Nanobody designs against the thiosulfate sulfurtransferase PspE

The target, PspE from Eubacteriales: MNICMMKAKELDYYKNEKGGILIDLRGAGEYRKDHIPGAVNVPYDTLERFAAVSDKRQLYLLYCDRGIMSLKAARRLAREGYQICALAGGLKAYREWQIYAD

The starting nanobody, numbered sequentially along its chain: QVQLQESGGGVVGPGGSLRLACAFSGRTSSITTVAWFRQTPGEERDFVAAINWSDGRTSYGDFVEGRFTITRDNAKNTVNLQMNFLKPEDTADYYCAAFALRGGRPLPPYWGQGTQVTVSS

Here is the predicted structure of the unmutated complex.
Amino acid sequence: MNICMMKAKELDYYKNEKGGILIDLRGAGEYRKDHIPGAVNVPYDTLERFAAVSDKRQLYLLYCDRGIMSLKAARRLAREGYQICALAGGLKAYREWQIYAD
Amino acid sequence: QVQLQESGGGVVGPGGSLRLACAFSGRTSSITTVAWFRQTPGEERDFVAAINWSDGRTSYGDFVEGRFTITRDNAKNTVNLQMNFLKPEDTADYYCAAFALRGGRPLPPYWGQGTQVTVSS
């Protein structure tokens, strides 16, 4: 079972062309301070319950600060048949990419 | 393809109740899941509740603590959020979202315009 890892530059493709739902897995306080535009906050401990009421064909795009938590979540949900991509390097990598892309 | 309209927001005192509604129109057969998120000014959209459109299974955000109940009415093409024991911390714009598939493929979420809930002392 392969885990979909996306780079920061691919995020808009997965969100806009593949219909992915962008999810920030951090706590609400961290989400409020800074998050990727278009992300909704579903903290890590809540994610499995949120996914359980949806169709497994829905695509989820997960991120956290540095990618560790989102990869763990992606591995678990992918084993259960969900469609998951994790953002490599998390929010930190996304912000670094934005600087160089601008 | 799917239009959503929230209603039922308003001003209540602490401990009060409100019932929000999300009405769907358009290609509603494509909907798989409906969820409520809440947003303070800016880009905060915290998960509140979700319901599977076909079988009625539900899920809630941790801060809900048993105070809210999401239900559906397939005949009226609506989803409701019953909000009890409201706290000032529940003050937000409440948005419904519809997650949908077409031909087995995920679509970007559909969002309503929001309805304001204000809990004031």
């Amino acid at each position: 079972m392969n885990i979909c890892m996306m780079k920061a530059k691919e995020l808009d493709y997965y969100k806009n062309e593949k219909g992915g739902i962008l999810i920030d897995l951090r706590g609400a306080g961290e989400y409020r301070k800074d998050h990727i535009p278009g992300a909704v906050n579903v903290p890590y401990d809540t994610l499995e319950r949120f996914a359980a009421v949806s169709d497994k064909r829905q695509l989820y795009l997960l991120y956290c600060d540095r990618g560790i938590m989102s990869l763990k979540a992606a591995r678990r949900l992918a084993r259960e048949g969900y469609q998951i991509c994790a953002l490599a390097g998390g929010l930190k990598a996304y912000r670094e990419w934005q600087i160089y892309a601008d | 393809q799917v239009q959503l309209q929230e209603s039922g927001g308003g001003v209540v005192g602490p401990g009060g109740s409100l019932r929000l509604a999300c009405a769907f129109s358009g290609r509603t057969s494509s909907i798989t899941t409906v969820a409520w998120f809440r947003q303070t000014p800016g880009e905060e959209r915290d998960f509140v509740a979700a319901i599977n459109w076909s079988d009625g299974r539900t899920s809630y955000g941790d801060f809900v603590e048993g105070r809210f109940t999401i239900t559906r009415d397939n005949a009226k093409n609506t989803v409701n959020l019953q909000m009890n024991f409201l706290k000032p911390e529940d003050t937000a714009d409440y948005y419904c979202a519809a997650f949908a598939l077409r031909g087995g493929r995920p679509l970007p979420p559909y969002w309503g315009q929001g309805t304001q809930v204000t809990v004031s002392s």

All structures and binding outcomes here are computed, not measured.

1. The takeaway for R57→V + P106→N is that predicted binding deteriorates from the starting design, which serves as the reference. In CDR2, binder R57 hydrogen-bonds to the backbone of target A52 and rests against target V53. Valine cannot make that bond. P106 in CDR3 only grazes the target. The mutant cannot be placed reliably, so the cause is uncertain.

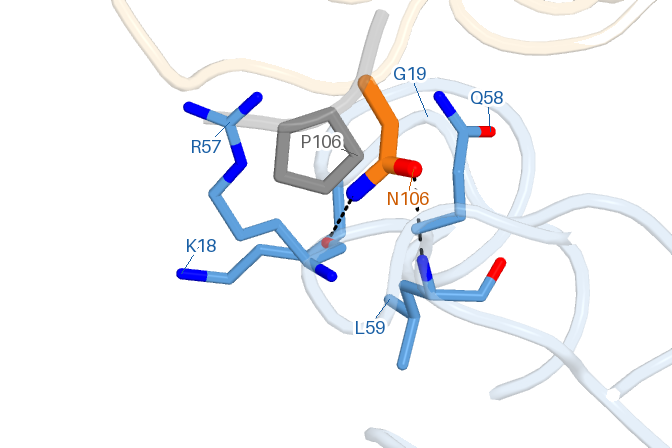
P106→N beside target K18, G19 and R57–L59, with the old side chain gray, the new one orange and the target blue. Each close-up shows one of several predicted models, with close polar atoms joined by dashes; some don't hold up in repeat predictions, and the text doesn't count them.

2. With N52→Q + F99→W, the binder is predicted to underperform the reference. In CDR2, glutamine still touches target V53 but loses the asparagine's hydrogen bond to its backbone, perhaps because it is too long. In CDR3, tryptophan keeps the phenylalanine's contacts with target I21 and F50 and also reaches Q58.

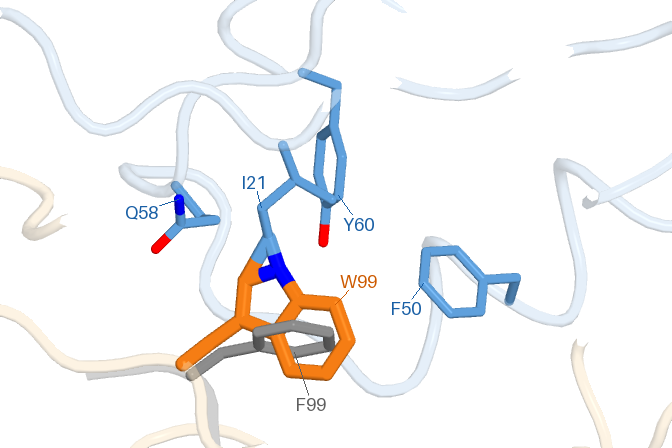
F99→W with target I21, F50, Q58 and Y60.

3. A50→M + L101→N renders the binder less potent in the prediction. The small A50 of CDR2 sits against target F50, while L101 of CDR3 lies along target D55, R57 and Q58. Methionine may crowd the first site, and asparagine offers less nonpolar surface at the second, but no dependable complex emerges to show either effect.

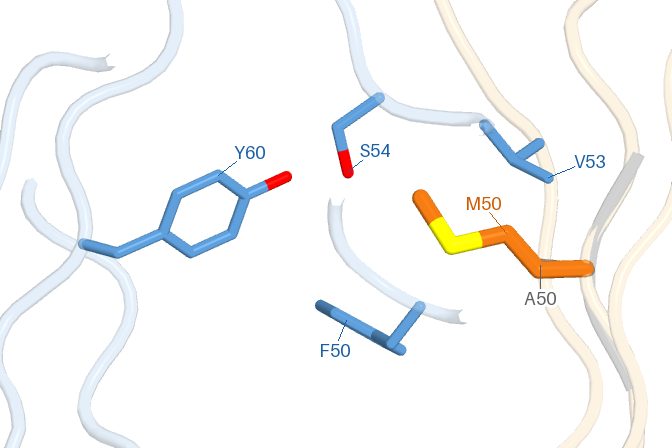
A50→M with target F50, V53, S54 and Y60.

4. For R57→Y + P106→Y, computed affinity falls far below the reference. The binder again gives up the arginine that bonds to target A52, and a bulky ring replaces a proline that may shape CDR3. The binding mode is unresolved.

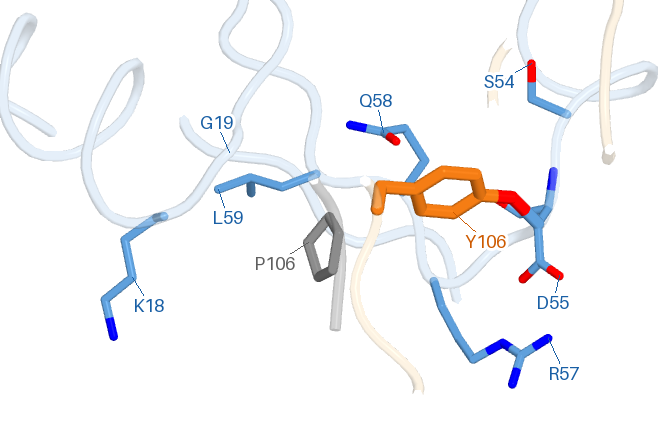
P106→Y with target K18, G19, S54, D55 and R57–L59.

5. The verdict on F99→Y + P109→V is reduced predicted binding. Both CDR3 residues keep their partners, target I21 and F50 for the tyrosine and I21 for the valine. Neighboring binder P108, however, loses contact with target G19. The loop may shift without P109, or the added hydroxyl may suit its nonpolar surroundings poorly.

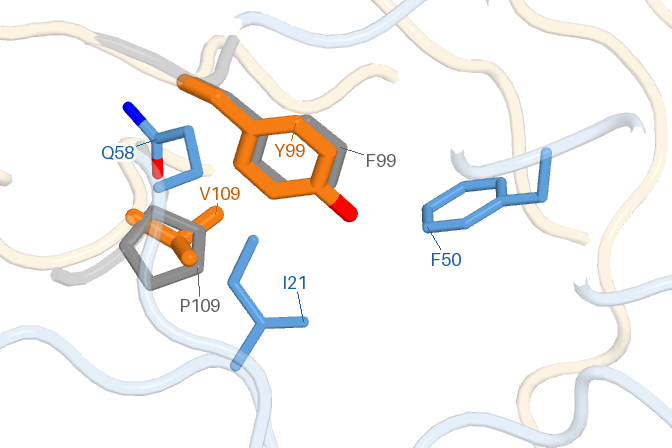
F99→Y + P109→V with target I21, F50 and Q58.

6. The takeaway for A50→Y + T58→M is that modelled binding deteriorates sharply, and the mutant has no trustworthy placement. T58 in CDR2 only brushes target V53, whereas A50 lies directly against target F50. Together with the earlier methionine, this suggests limited room at binder position 50.

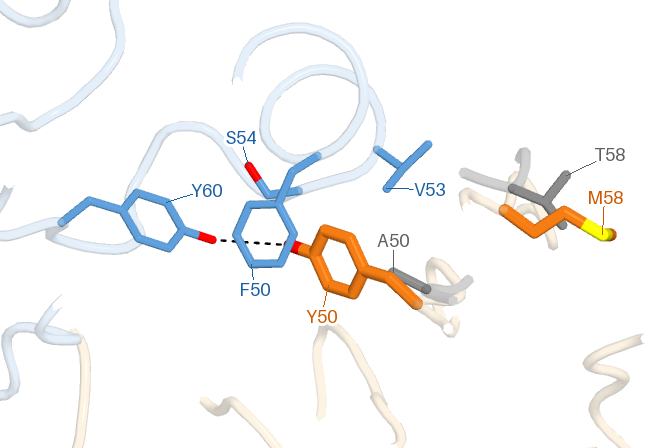
A50→Y + T58→M with target F50, V53, S54 and Y60.

7. With T32→N + L101→T, the binder is expected to underperform the reference by a wide margin. Both original residues touch target D55, T32 from CDR1 and L101 from CDR3. Threonine may be too short to cover the target's D55–Q58 loop as leucine does, though the new contacts cannot be established.

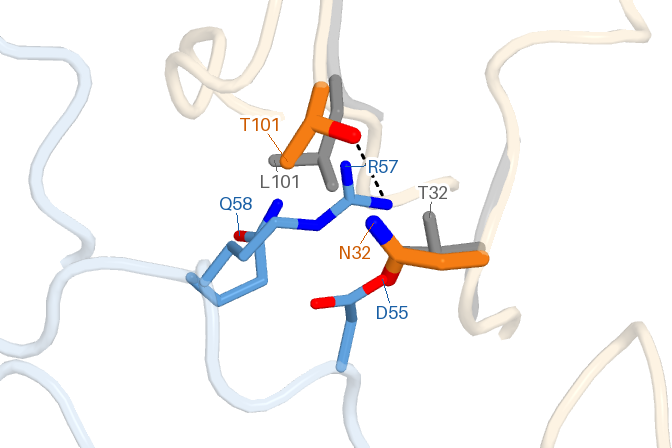
T32→N + L101→T with target D55, R57 and Q58.

8. R57→L + L101→R renders the binder much less potent in the prediction, with no credible bound arrangement. Leucine cannot bond to the backbone of target A52. Arginine at 101 could in principle pair with target D55, but it also brings a positive charge near the target's own R57.

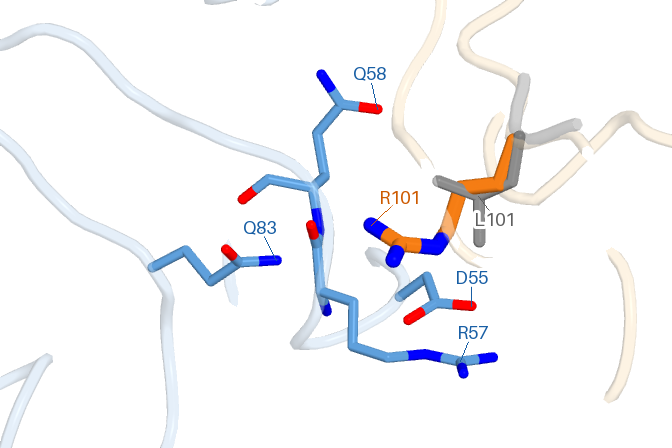
L101→R with target D55, R57, Q58 and Q83.

9. For F99→R + L101→Y, predicted affinity is greatly diminished. A charged side chain replaces the ring lying against target I21 and F50, a plausible penalty on so hydrophobic a patch. The leucine beside the target's D55–Q58 loop also goes. Without a reliable complex, neither explanation can be checked.

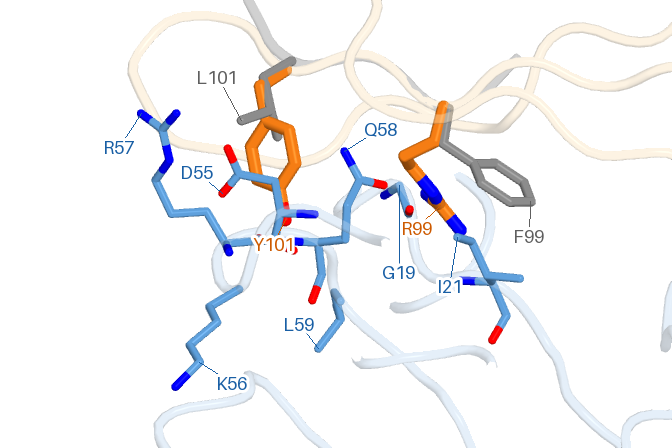
F99→R + L101→Y laid onto the reference pose, with target G19, I21 and D55–L59.

10. The verdict on N52→I + R57→V is greatly reduced binding in the model. These CDR2 side chains originally hydrogen-bond to the backbone of target V53 and A52, respectively, and neither replacement can. The mutant's position is uncertain, but nonpolar contact alone seems insufficient at this end of the target helix.

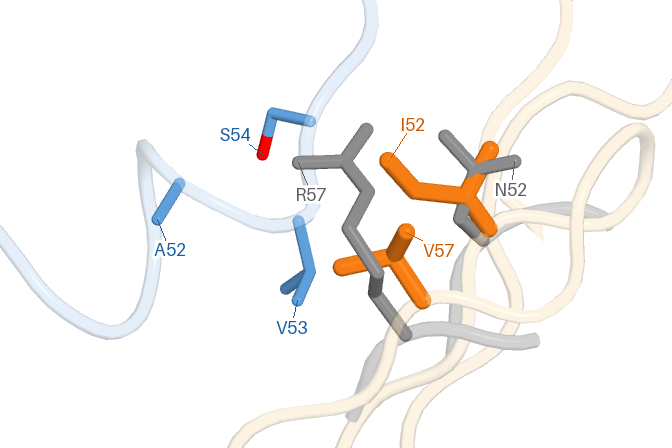
N52→I + R57→V with target A52, V53 and S54.

11. The takeaway for F99→Y + L101→G is that predicted binding deteriorates severely. Glycine removes the side chain that meets target D55, R57 and Q58 and may loosen CDR3. Tyrosine at 99 still allows a defined complex in mutant 5, so its absence here points tentatively to the glycine.

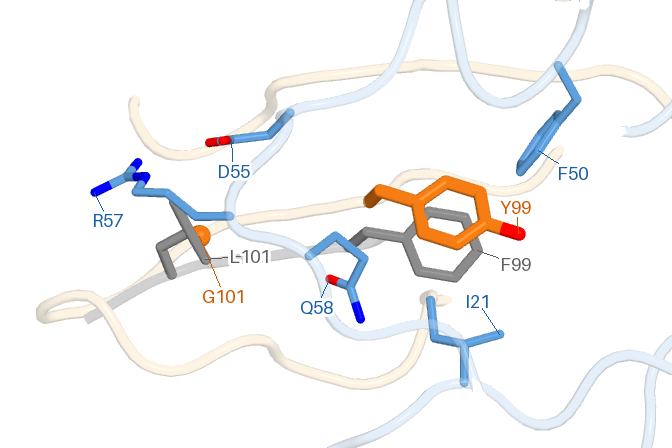
F99→Y + L101→G with target I21, F50, D55, R57 and Q58.

12. With T33→S + A50→T, the binder is predicted to outperform the reference. Threonine at 50 keeps the contact with target F50 and adds V53, possibly filling space without the bulk of methionine or tyrosine. In CDR1, serine loses the hydrogen bond to the target V53 backbone and only skims the surface. Binder S59 also leaves target V53, P109 leaves I21, and A100 loses its backbone bond to Q58, so the contacts do not fully explain the gain. Both swaps enter the reference.

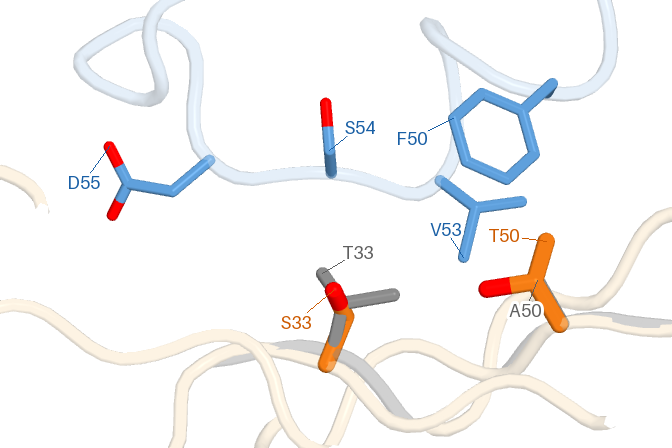
T33→S + A50→T with target F50, V53, S54 and D55.

13. F99→L + P108→Q renders the binder far less potent in the prediction. Leucine retains target I21 but no longer reaches F50. In CDR3, glutamine trades the proline's contact with target G19 for hydrogen bonds to N16 and the K15 backbone. Losing the aromatic contact may outweigh these additions.

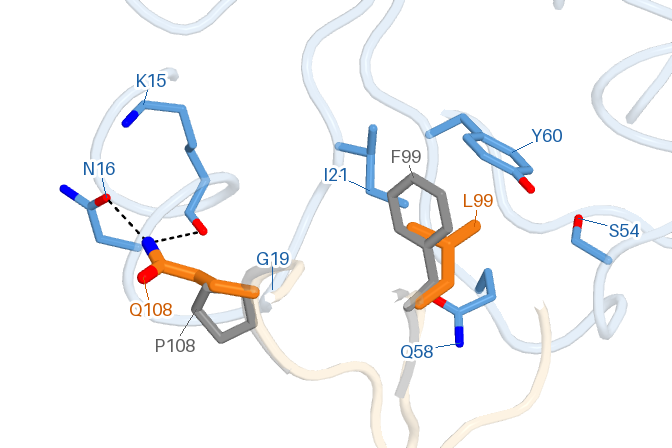
F99→L + P108→Q with target K15, N16, G19, I21, S54, Q58 and Y60.

14. For N52→L + L107→T, computed affinity drops steeply. Leucine touches target V53 and S54 but cannot make the backbone bond, while CDR3 position 107 stays peripheral. The interface also rearranges. Binder T32 and A100 gain bonds to target Q58 and S59 regains V53, but T50 and F99 both lose target F50, and L101 loses D55. The lost hydrophobic contacts may matter more than the new bonds.

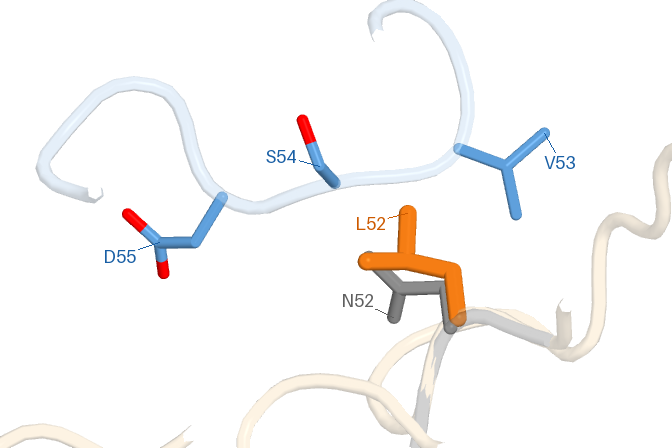
N52→L with target V53, S54 and D55.

15. The verdict on L107→K + P108→Q is improved predicted binding. Glutamine replaces the proline's contact with target G19 by hydrogen-bonding to the backbone of K15 and G20. Lysine, like the leucine before it, hardly engages the target. Binder A100 recovers its bond to target Q58 and P106 settles against L59, although L101 leaves D55. The glutamine's bonds are a plausible source of the gain, now with binder F99 intact, but the lysine may contribute. Both swaps join the reference.

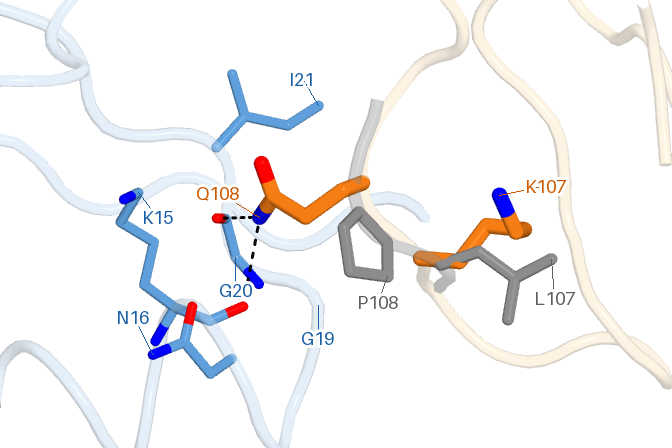
L107→K + P108→Q with target K15, N16 and G19–I21.

16. The takeaway for N52→L + P106→G is that expected binding deteriorates heavily, with no convincing placement. Leucine again removes the bond to the target V53 backbone. Binder P106 now rests against target G19, Q58 and L59, so glycine probably costs both contact and loop rigidity.

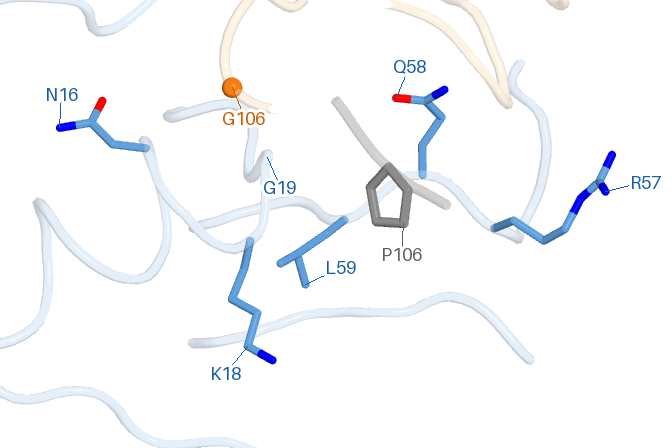
P106→G laid onto the reference pose, with target N16, K18, G19 and R57–L59.

17. With N52→W + K107→H, the binder is predicted to underperform the reference badly. Tryptophan is unlikely to reproduce the small amide's bond to target V53. Since K107 only brushes target G19 and Q58, position 52 is the likelier cause, though the binding mode remains unsettled.

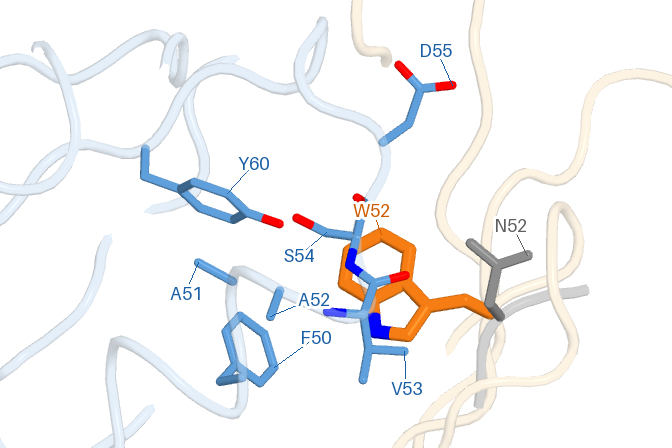
N52→W laid onto the reference pose, with target F50–D55 and Y60.

18. I51→V + N52→D renders the binder less potent in the prediction. CDR2 position 51 is marginal to the interface before and after. Aspartate matches asparagine in size but lacks its hydrogen-bond donor, and the bond to target V53 disappears. Binder framework F47 also loses contact with target V42.

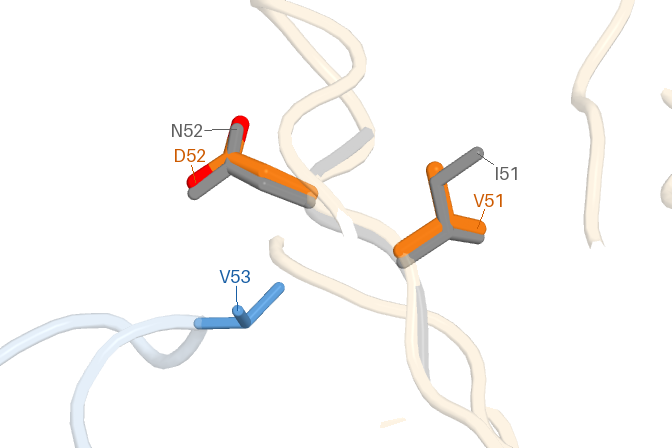
I51→V + N52→D with target V53.

The best design is mutant 15, which carries T33→S + A50→T + L107→K + P108→Q. It is predicted to bind far better than the start, with moderate confidence in its interface.

Its sequence: QVQLQESGGGVVGPGGSLRLACAFSGRTSSITSVAWFRQTPGEERDFVATINWSDGRTSYGDFVEGRFTITRDNAKNTVNLQMNFLKPEDTADYYCAAFALRGGRPKQPYWGQGTQVTVSS

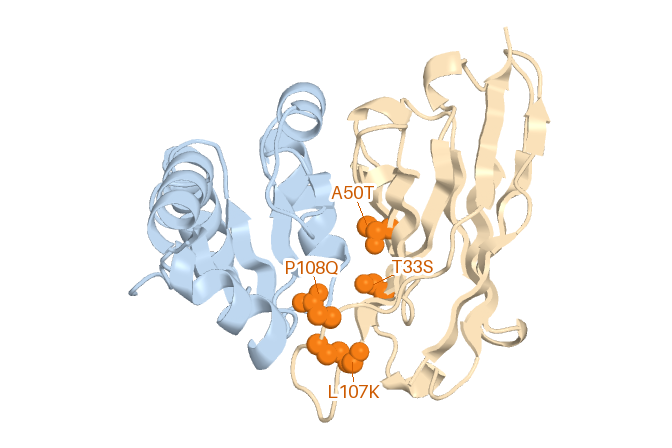
The whole final complex, with the target pale blue, the binder pale orange and the side chains that differ from the start as orange spheres.

The predictions favor a hydrophobic center bordered by hydrogen bonds to the target's backbone. Binder F37, F47, F99 and W111 cover target I21, V40, V42 and F50. Binder R45 and F47 pair backbones with target N41, and binder D62 forms a salt bridge with target R49. The framework residues are untested, but at 99 every mutant that replaces phenylalanine fares worse.

In CDR2, the predictions favor a small residue such as threonine at 50, with asparagine at 52 and arginine at 57 bonding to target V53 and A52. In CDR3, they favor leucine at 101 against target R57, proline at 106 and 109, and glutamine at 108 reaching target K15 and G20, accompanied by lysine at 107. They argue against bulk at 50, nonpolar residues at 52 or 57, a longer or acidic side chain at 52, and glycine at 101 or 106. Because every swap comes paired with another, each single-position preference remains an inference.